# Mutating a minibinder against a stress-response A/B barrel protein

Our target was a stress-response A/B barrel domain-containing protein from Dictyostelia.

The target sequence: MSEQSLEHILFMQIKEDTSDTDIKRLTDCMEELKQLPGVLNISFGRNFSDRSGGYNWGYRVLFEKKSDLDFYGPHPIHEKLKAILNEVKSGPPLVCDYLVPKFPFNKY

The starting minibinder: QGLEVIVSPPIISKVTLDGKDYQVFIYFVEYKDKKDPDKKSKYLQIYFYNKDKNSDDNFIIKIKLN

The two are predicted to dock like this:
């Protein structure tokens, strides 16, 4: 049994003129992704930090175990998300993946 | 701006293969090139998810449809 969960975090560059409709296309797709096995939570939001470095959105997936990323990565719903992101991105994301202890993290 | 991905709702089932229990997700998936509407492909994609937290036995079968 795995003792660790996976934080999958992206700092995204999204075009400043992206419409609310296109943001909704992204968030609807993320809601579908929340239903995949091993996905504990997804969050997506504007980065309002004055130290954002031009990365204006944050995206986070908490996976129950590390190998759940391998199920998520090639999944067709994830491919749909990437296709929408390709329409609205202004540059590549930064990706931060790290392991955390199971379950006490989600409680808080 | 090059790709549209259309994913059906899944058909969800369970199977046991070689003593391992899987949750199975079956999708019809269409990939369309927005720049060239003649470039499209359709797949039946079958995802096998093993719930055993000690296992990485997940796998995918993709079948191209004409």
């Amino acid at each position: 049994m795995s003792e660790q969960s996976l934080e999958h975090i992206l700092f995204m560059q999204i075009k400043e003129d992206t419409s609310d409709t296109d943001i909704k296309r992204l968030t609807d797709c993320m809601e579908e992704l929340k239903q995949l096995p091993g996905v504990l939570n997804i969050s997506f939001g504007r980065n309002f930090s004055d130290r954002s470095g031009g990365y204006n959105w944050g995206y986070r997936v908490l996976f129950e175990k590390k190998s759940d990323l391998d199920f998520y990565g090639p999944h067709p719903i994830h491919e749909k998300l990437k296709a929408i992101l390709n329409e609205v991105k202004s540059g590549p994301p930064l990706v931060c993946d790290y392991l955390v202890p199971k379950f006490p993290f989600n409680k808080y | 701006q090059g790709l549209e991905v259309i994913v059906s709702p899944p058909i969800i089932s369970k199977v046991t293969l070689d003593g391992k229990d899987y949750q199975v997700f079956i999708y019809f998936v269409e990939y369309k090139d927005k720049k060239d509407p003649d470039k499209k492909s359709k797949y039946l994609q079958i995802y096998f998810y093993n719930k055993d937290k000690n296992s990485d036995d997940n796998f995918i079968i993709k079948i191209k449809l004409n």

Every structure was computed, and every effect came from comparing predicted interfaces, with nothing measured.

## Tyrosine 49 to methionine, asparagine 54 to lysine

Where binder tyrosine 49 became methionine and asparagine 54 became lysine, predicted affinity fell steeply. Tyr49 had rested against target Pro37 and Phe71 and hydrogen-bonded to Lys65 and Asp68, while Asn54 had bonded to the target's N-terminal backbone. Methionine lacks tyrosine's hydroxyl, but with paired mutations and no reliable pose, the cause stayed open. The starting design remained our reference.

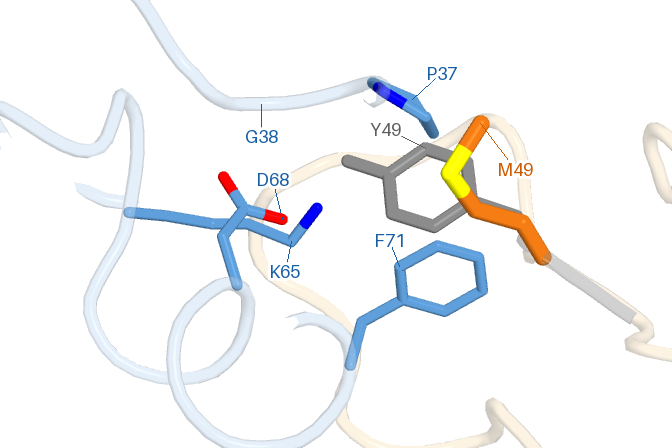
Tyrosine 49 (gray) to methionine (orange), overlaid on the earlier pose, with target Pro37, Lys65, Asp68 and Phe71 in blue. In every panel, a dashed line is a polar contact in that particular model; the description keeps to bonds found in a majority of the models.

## Valine 7 to leucine

If valine 7 went to leucine, the binder was predicted to bind far worse. From the first strand, Val7 had nestled against target Pro76 and Ile77. The variant could not be placed with confidence, so we could only infer that this spot lacked room for a longer side chain.

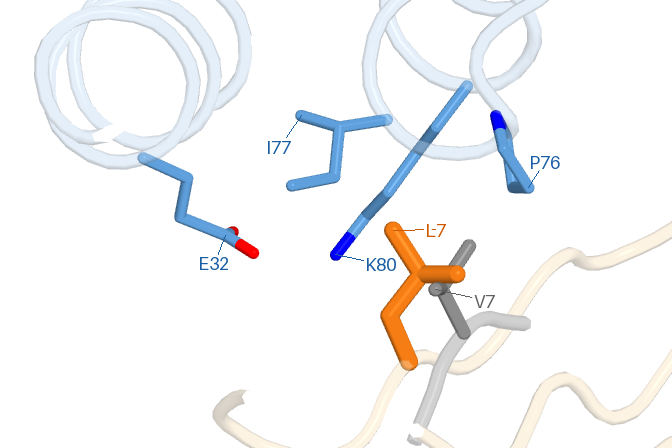
Valine 7 to leucine, with target Pro76, Ile77 and Lys80.

## Tyrosine 47 to methionine, serine 55 to glycine

Tyrosine 47 to methionine, with serine 55 to glycine, appeared to improve modelled binding. On the fourth strand, Met47 still lay against target Phe71, His75 and Pro76, but gave up tyrosine's hydrogen bond to the Pro74 backbone. Loop position 55 only grazed the target either way.

Elsewhere, binder Gln45 gained contact with target Pro76, while binder Lys53 and Asp56 let go of target Glu64 and Ser67. Flexible methionine may have fitted better, though neither mutation was isolated. This variant became the reference.

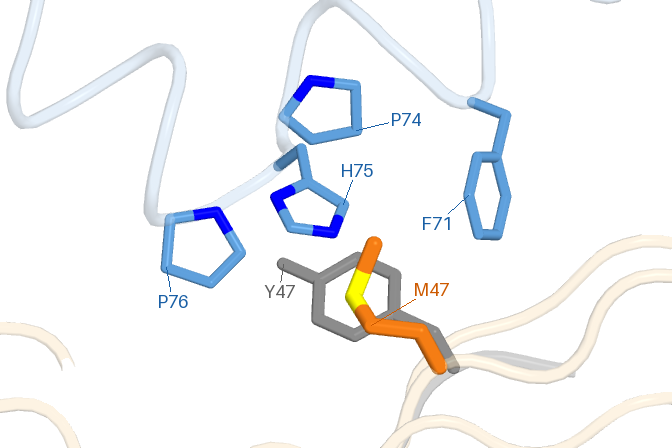
Tyrosine 47 to methionine, with target Phe71, Pro74, His75 and Pro76.

## Tyrosine 49 to arginine

Where tyrosine 49 became arginine, predicted affinity was roughly preserved. Arginine still leaned on target Pro37 and Phe71, and traded tyrosine's hydrogen bonds for salt bridges to Glu64 and Asp68. It also brought positive charge near target Lys65, so gains and costs may have cancelled. We kept Tyr49.

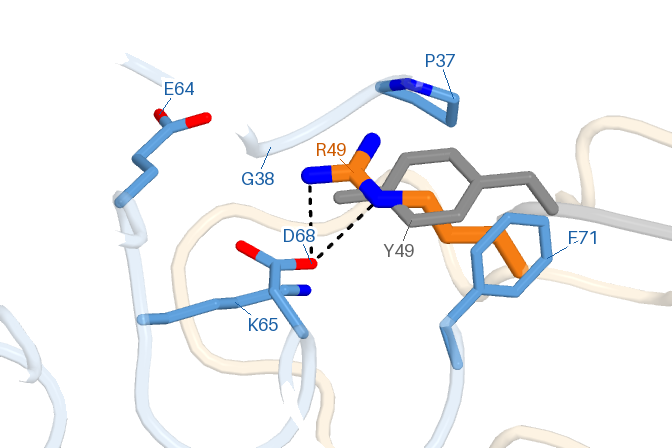
Tyrosine 49 to arginine, with target Glu64, Lys65 and Asp68.

## Phenylalanine 25 to lysine

If phenylalanine 25 went to lysine, the binder was expected to bind worse. This third-strand ring had covered target Pro37 and Phe71, whereas lysine found no lasting contact. Binder Tyr49 also lost its hydrogen bonds to target Lys65 and Asp68. A charged group probably suited this nonpolar patch poorly, and the reference stood.

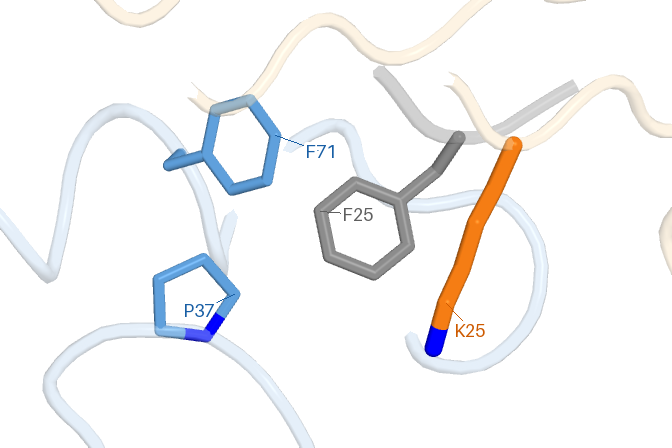
Phenylalanine 25 to lysine, with target Pro37 and Phe71.

## Aspartate 52 and glycine 55 to tryptophan

Mutating both aspartate 52 and glycine 55 to tryptophan appeared to impair modelled binding severely. Both loop residues had only brushed the target around Lys65, and no dependable pose emerged afterwards. With so little contact to lose, crowding or a distorted loop seemed plausible explanations.

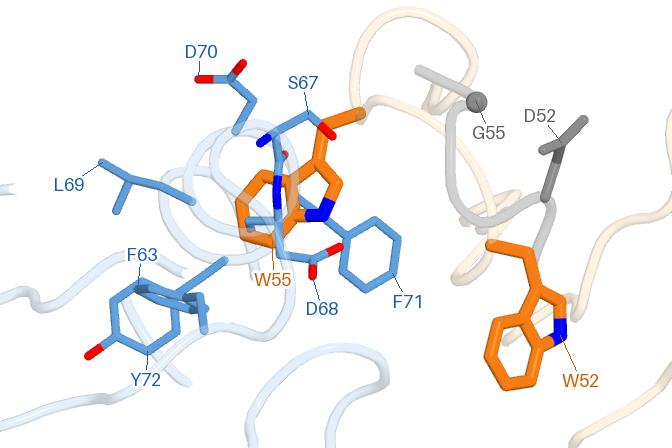
Aspartate 52 and glycine 55 to tryptophan, overlaid on the earlier pose, with target Ser67, Asp68 and Phe71.

## Valine 5 to isoleucine, methionine 47 to tyrosine

Where valine 5 became isoleucine and methionine 47 returned to tyrosine, computed affinity dropped sharply. On the first strand, Ile5 reached target Glu79 as well as Lys80, and Tyr47 recovered its bond to the target's Pro74 backbone. However, binder Val7, Tyr27 and Gln45 lost contact with target Lys80, Ile77 and Pro76, respectively. The larger side chains may have held their neighbours away.

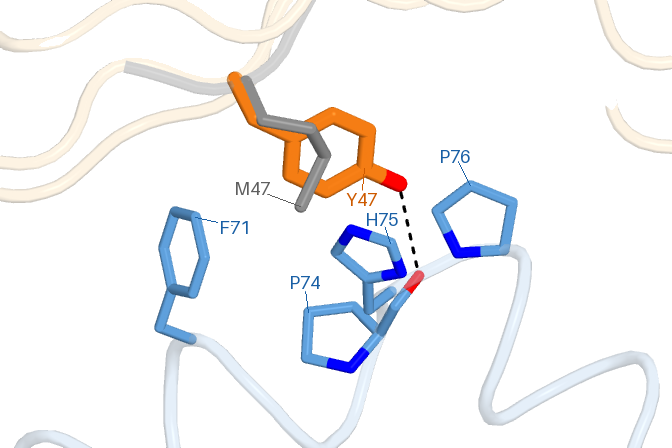
Methionine 47 to tyrosine, with target Phe71, Pro74, His75 and Pro76.

## Asparagine 58 to tryptophan

If asparagine 58 went to tryptophan, the prediction was for much weaker binding. This loop asparagine had sat against target Phe71. An aromatic partner might sound attractive there, but the variant had no convincing pose, perhaps because the indole was too large.

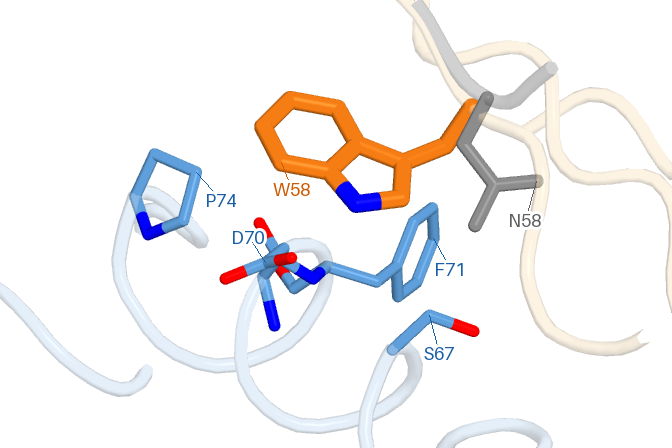
Asparagine 58 to tryptophan, overlaid on the earlier pose, with target Asp70, Phe71 and Pro74.

## Tyrosine 49 to tryptophan, asparagine 54 to valine

Tyrosine 49 to tryptophan, with asparagine 54 to valine, appeared to weaken predicted binding greatly. Asn54 had only skimmed target Ser2, whereas Tyr49 had combined ring packing with hydrogen bonds to target Lys65 and Asp68. Tryptophan may have been unable to match that geometry, but the pose was uncertain and either mutation could have been responsible.

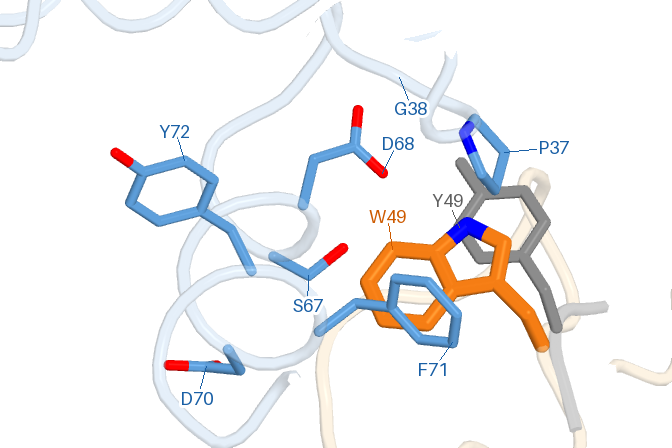
Tyrosine 49 to tryptophan, overlaid on the earlier pose, with target Pro37, Asp68 and Phe71.

## Lysine 53 to proline

Where lysine 53 became proline, predicted affinity climbed. Both residues made only glancing contact with target Lys65, and binder Tyr27 lost its contact with target Ile77, so the contacts did not explain the gain. Proline may have stiffened the loop, or removing a positive charge near Lys65 may have helped. We carried Pro53 into the reference.

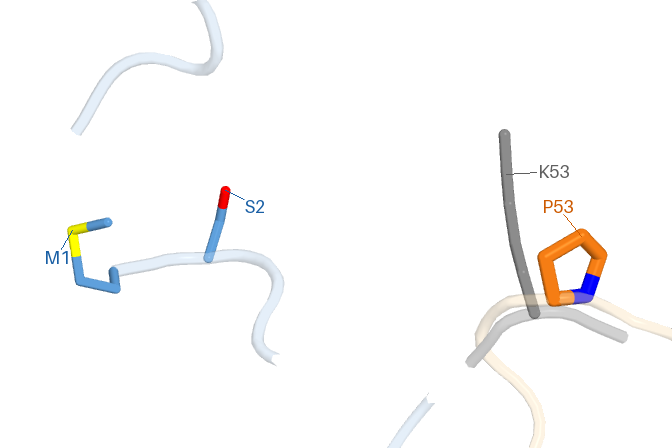
Lysine 53 to proline, with target Met1 and Ser2.

## Tyrosine 27 to asparagine, methionine 47 to tryptophan

If tyrosine 27 went to asparagine and methionine 47 to tryptophan, the binder was expected to bind far worse. On the third strand, Tyr27 had hydrogen-bonded to target His75 and pressed against it and Pro76; asparagine scarcely reached His75. Trp47 spread across target Phe71 and Pro74 through Pro76. Either the missing tyrosine or the added bulk could have outweighed that broader coverage.

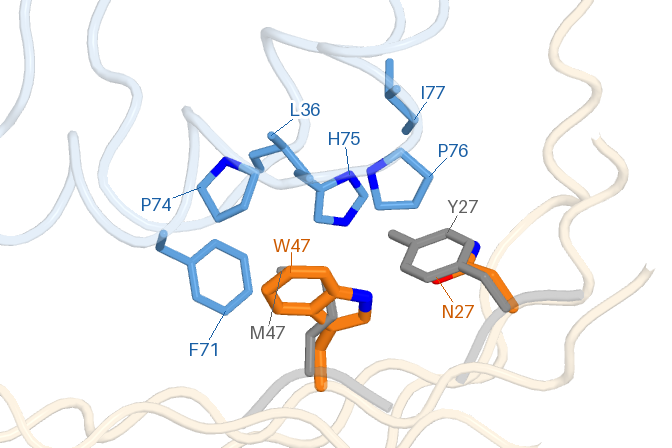
Tyrosine 27 to asparagine and methionine 47 to tryptophan, with target Phe71, His75 and Pro76.

## Valine 7 to aspartate, glycine 55 to serine

Valine 7 to aspartate, with glycine 55 to serine, appeared to damage modelled binding badly. Val7 had touched target Pro76, Ile77 and Lys80, and aspartate held on to none of them. Ser55 stayed peripheral, although binder Asp56 regained its hydrogen bond to target Ser67. A carboxylate facing nonpolar surface was a plausible cause, though it was not tested alone.

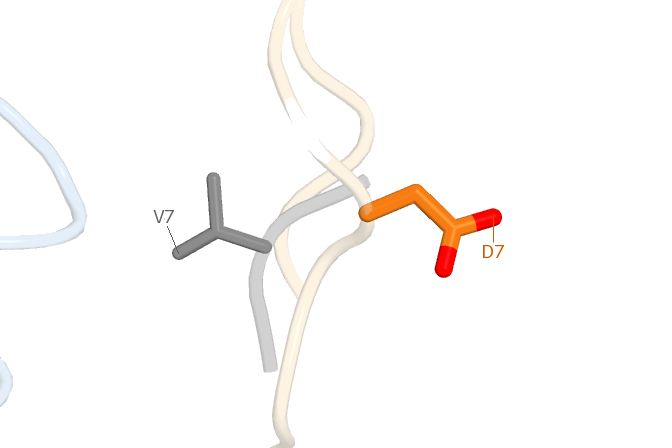
Valine 7 to aspartate, with the old binder overlaid on the new pose and no target residue near enough to draw.

## Proline 9 to lysine, aspartate 56 to asparagine

Where proline 9 became lysine and aspartate 56 became asparagine, computed affinity rose. Neither loop position explained this directly: residue 9 had no stable target contact, and residue 56 only brushed target Ser67, before and after. Elsewhere, binder Lys62 gained a salt bridge to target Glu79, while binder Val7 lost target Lys80. That bridge may have contributed, and both mutations joined the reference.

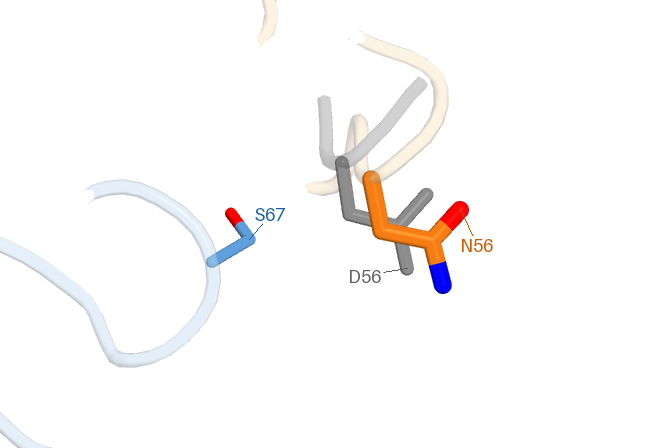
Aspartate 56 to asparagine, with target Ser67.

## Glutamine 45 to tryptophan, tyrosine 49 to asparagine

If glutamine 45 went to tryptophan and tyrosine 49 to asparagine, predicted binding was far poorer. On the fourth strand, Trp45 lay across target Pro74, Pro76 and Glu79, but lacked glutamine's bond to the Pro74 backbone. Asn49 still touched target Pro37 and Phe71 without bonding to Lys65 or Asp68, and binder Lys62 lost its salt bridge. Extra packing apparently could not replace those polar links.

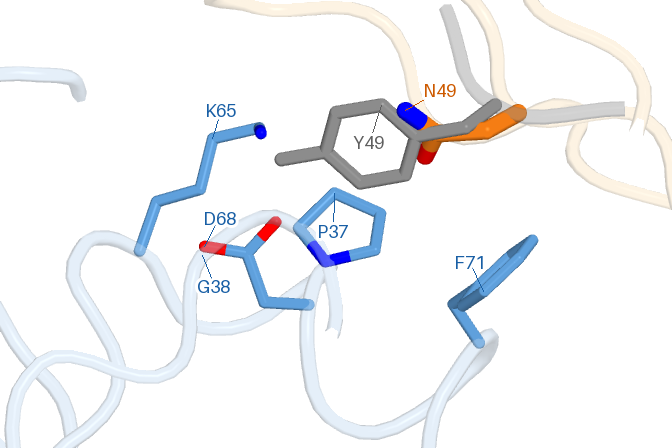
Tyrosine 49 to asparagine, with target Pro37, Lys65, Asp68 and Phe71.

## Tyrosine 49 to arginine, on the updated reference

Tyrosine 49 to arginine now appeared to impair predicted binding heavily. Arginine again bridged to target Glu64 and Asp68, close to the like charge of Lys65. This time, the binder backbone at residues 50, 52 and 55 bonded to that lysine, and binder Asn58 left target Phe71. The loop, now carrying Pro53 and Asn56, may have accommodated arginine differently, though the contacts did not explain so large a drop.

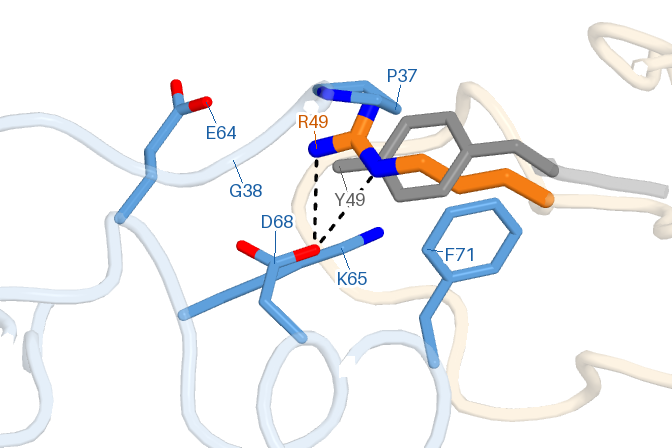
Tyrosine 49 to arginine, with target Glu64, Lys65, Asp68 and Phe71.

## Leucine 3 to asparagine

Where leucine 3 became asparagine, predicted affinity plunged. This first-strand leucine had only lightly touched target Ala83 and Glu87. Asparagine made no consistent contact, the binder shifted, and its Lys62 lost the bridge to target Glu79. Leucine may have helped position the sheet despite its modest contact.

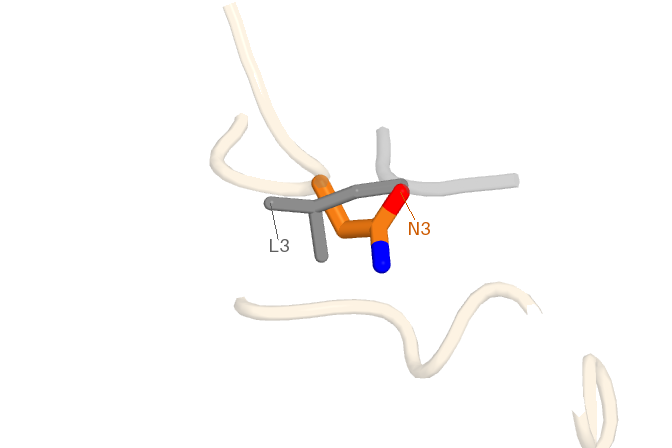
Leucine 3 to asparagine, with the old binder overlaid on the new pose and no target residue within drawing range.

## Valine 5 to glutamate, tyrosine 49 to methionine

If valine 5 went to glutamate and tyrosine 49 to methionine, the binder was predicted to bind much worse. Val5 had rested on target Lys80, which glutamate could in principle pair with, but no trustworthy pose emerged. Losing either valine's packing or tyrosine's hydrogen bonds could have mattered, and the reference stayed unchanged.

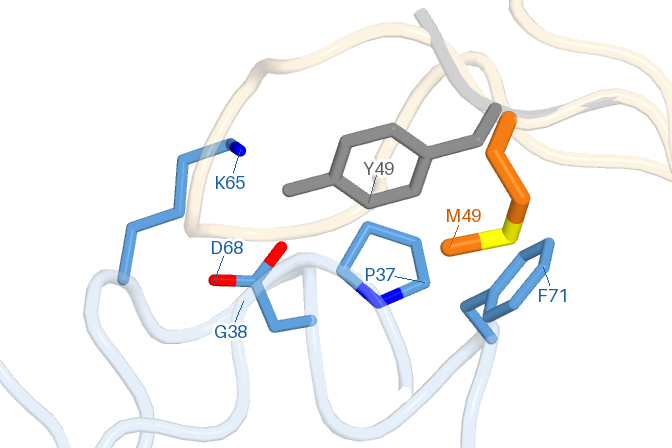
Tyrosine 49 to methionine, overlaid on the earlier pose, with target Pro37, Lys65, Asp68 and Phe71.

## What the predictions favored

The best design, predicted to bind far better than the start and with a confidently modelled interface, carried proline 9 to lysine, tyrosine 47 to methionine, lysine 53 to proline, serine 55 to glycine and aspartate 56 to asparagine.

Its sequence: QGLEVIVSKPIISKVTLDGKDYQVFIYFVEYKDKKDPDKKSKYLQIMFYNKDPNGNDNFIIKIKLN

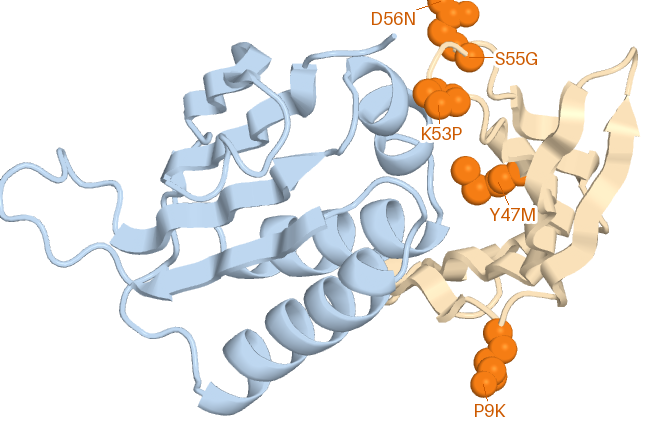
The final complex, with the target pale blue, the binder pale orange and side chains that differ from the start as orange spheres.

So what did this target want? The predictions favored a sheet with closely fitted nonpolar side chains: compact valines at 5 and 7 against target Lys80, Pro76 and Ile77, an aromatic ring at 25 over target Pro37 and Phe71, flexible methionine at 47 beside target Phe71 and His75, and leucine at the edge in position 3.

They also favored residues that both packed and hydrogen-bonded: binder Tyr27 with target His75, Gln45 with the target's Pro74 backbone, and Tyr49 with target Lys65 and Asp68. Binder Tyr31 and Lys62 engaged target Glu79, though neither was mutated. In the loops, proline was preferred to lysine at 53.

The predictions argued against charge at 25 and extra bulk at 7 or 58. Paired mutations cast less certain doubt on charge at 7 and large rings at 45, 47, 52 and 55. No variant that replaced Tyr49 came out ahead, and even arginine, tolerated in one background, was strongly disfavored in another.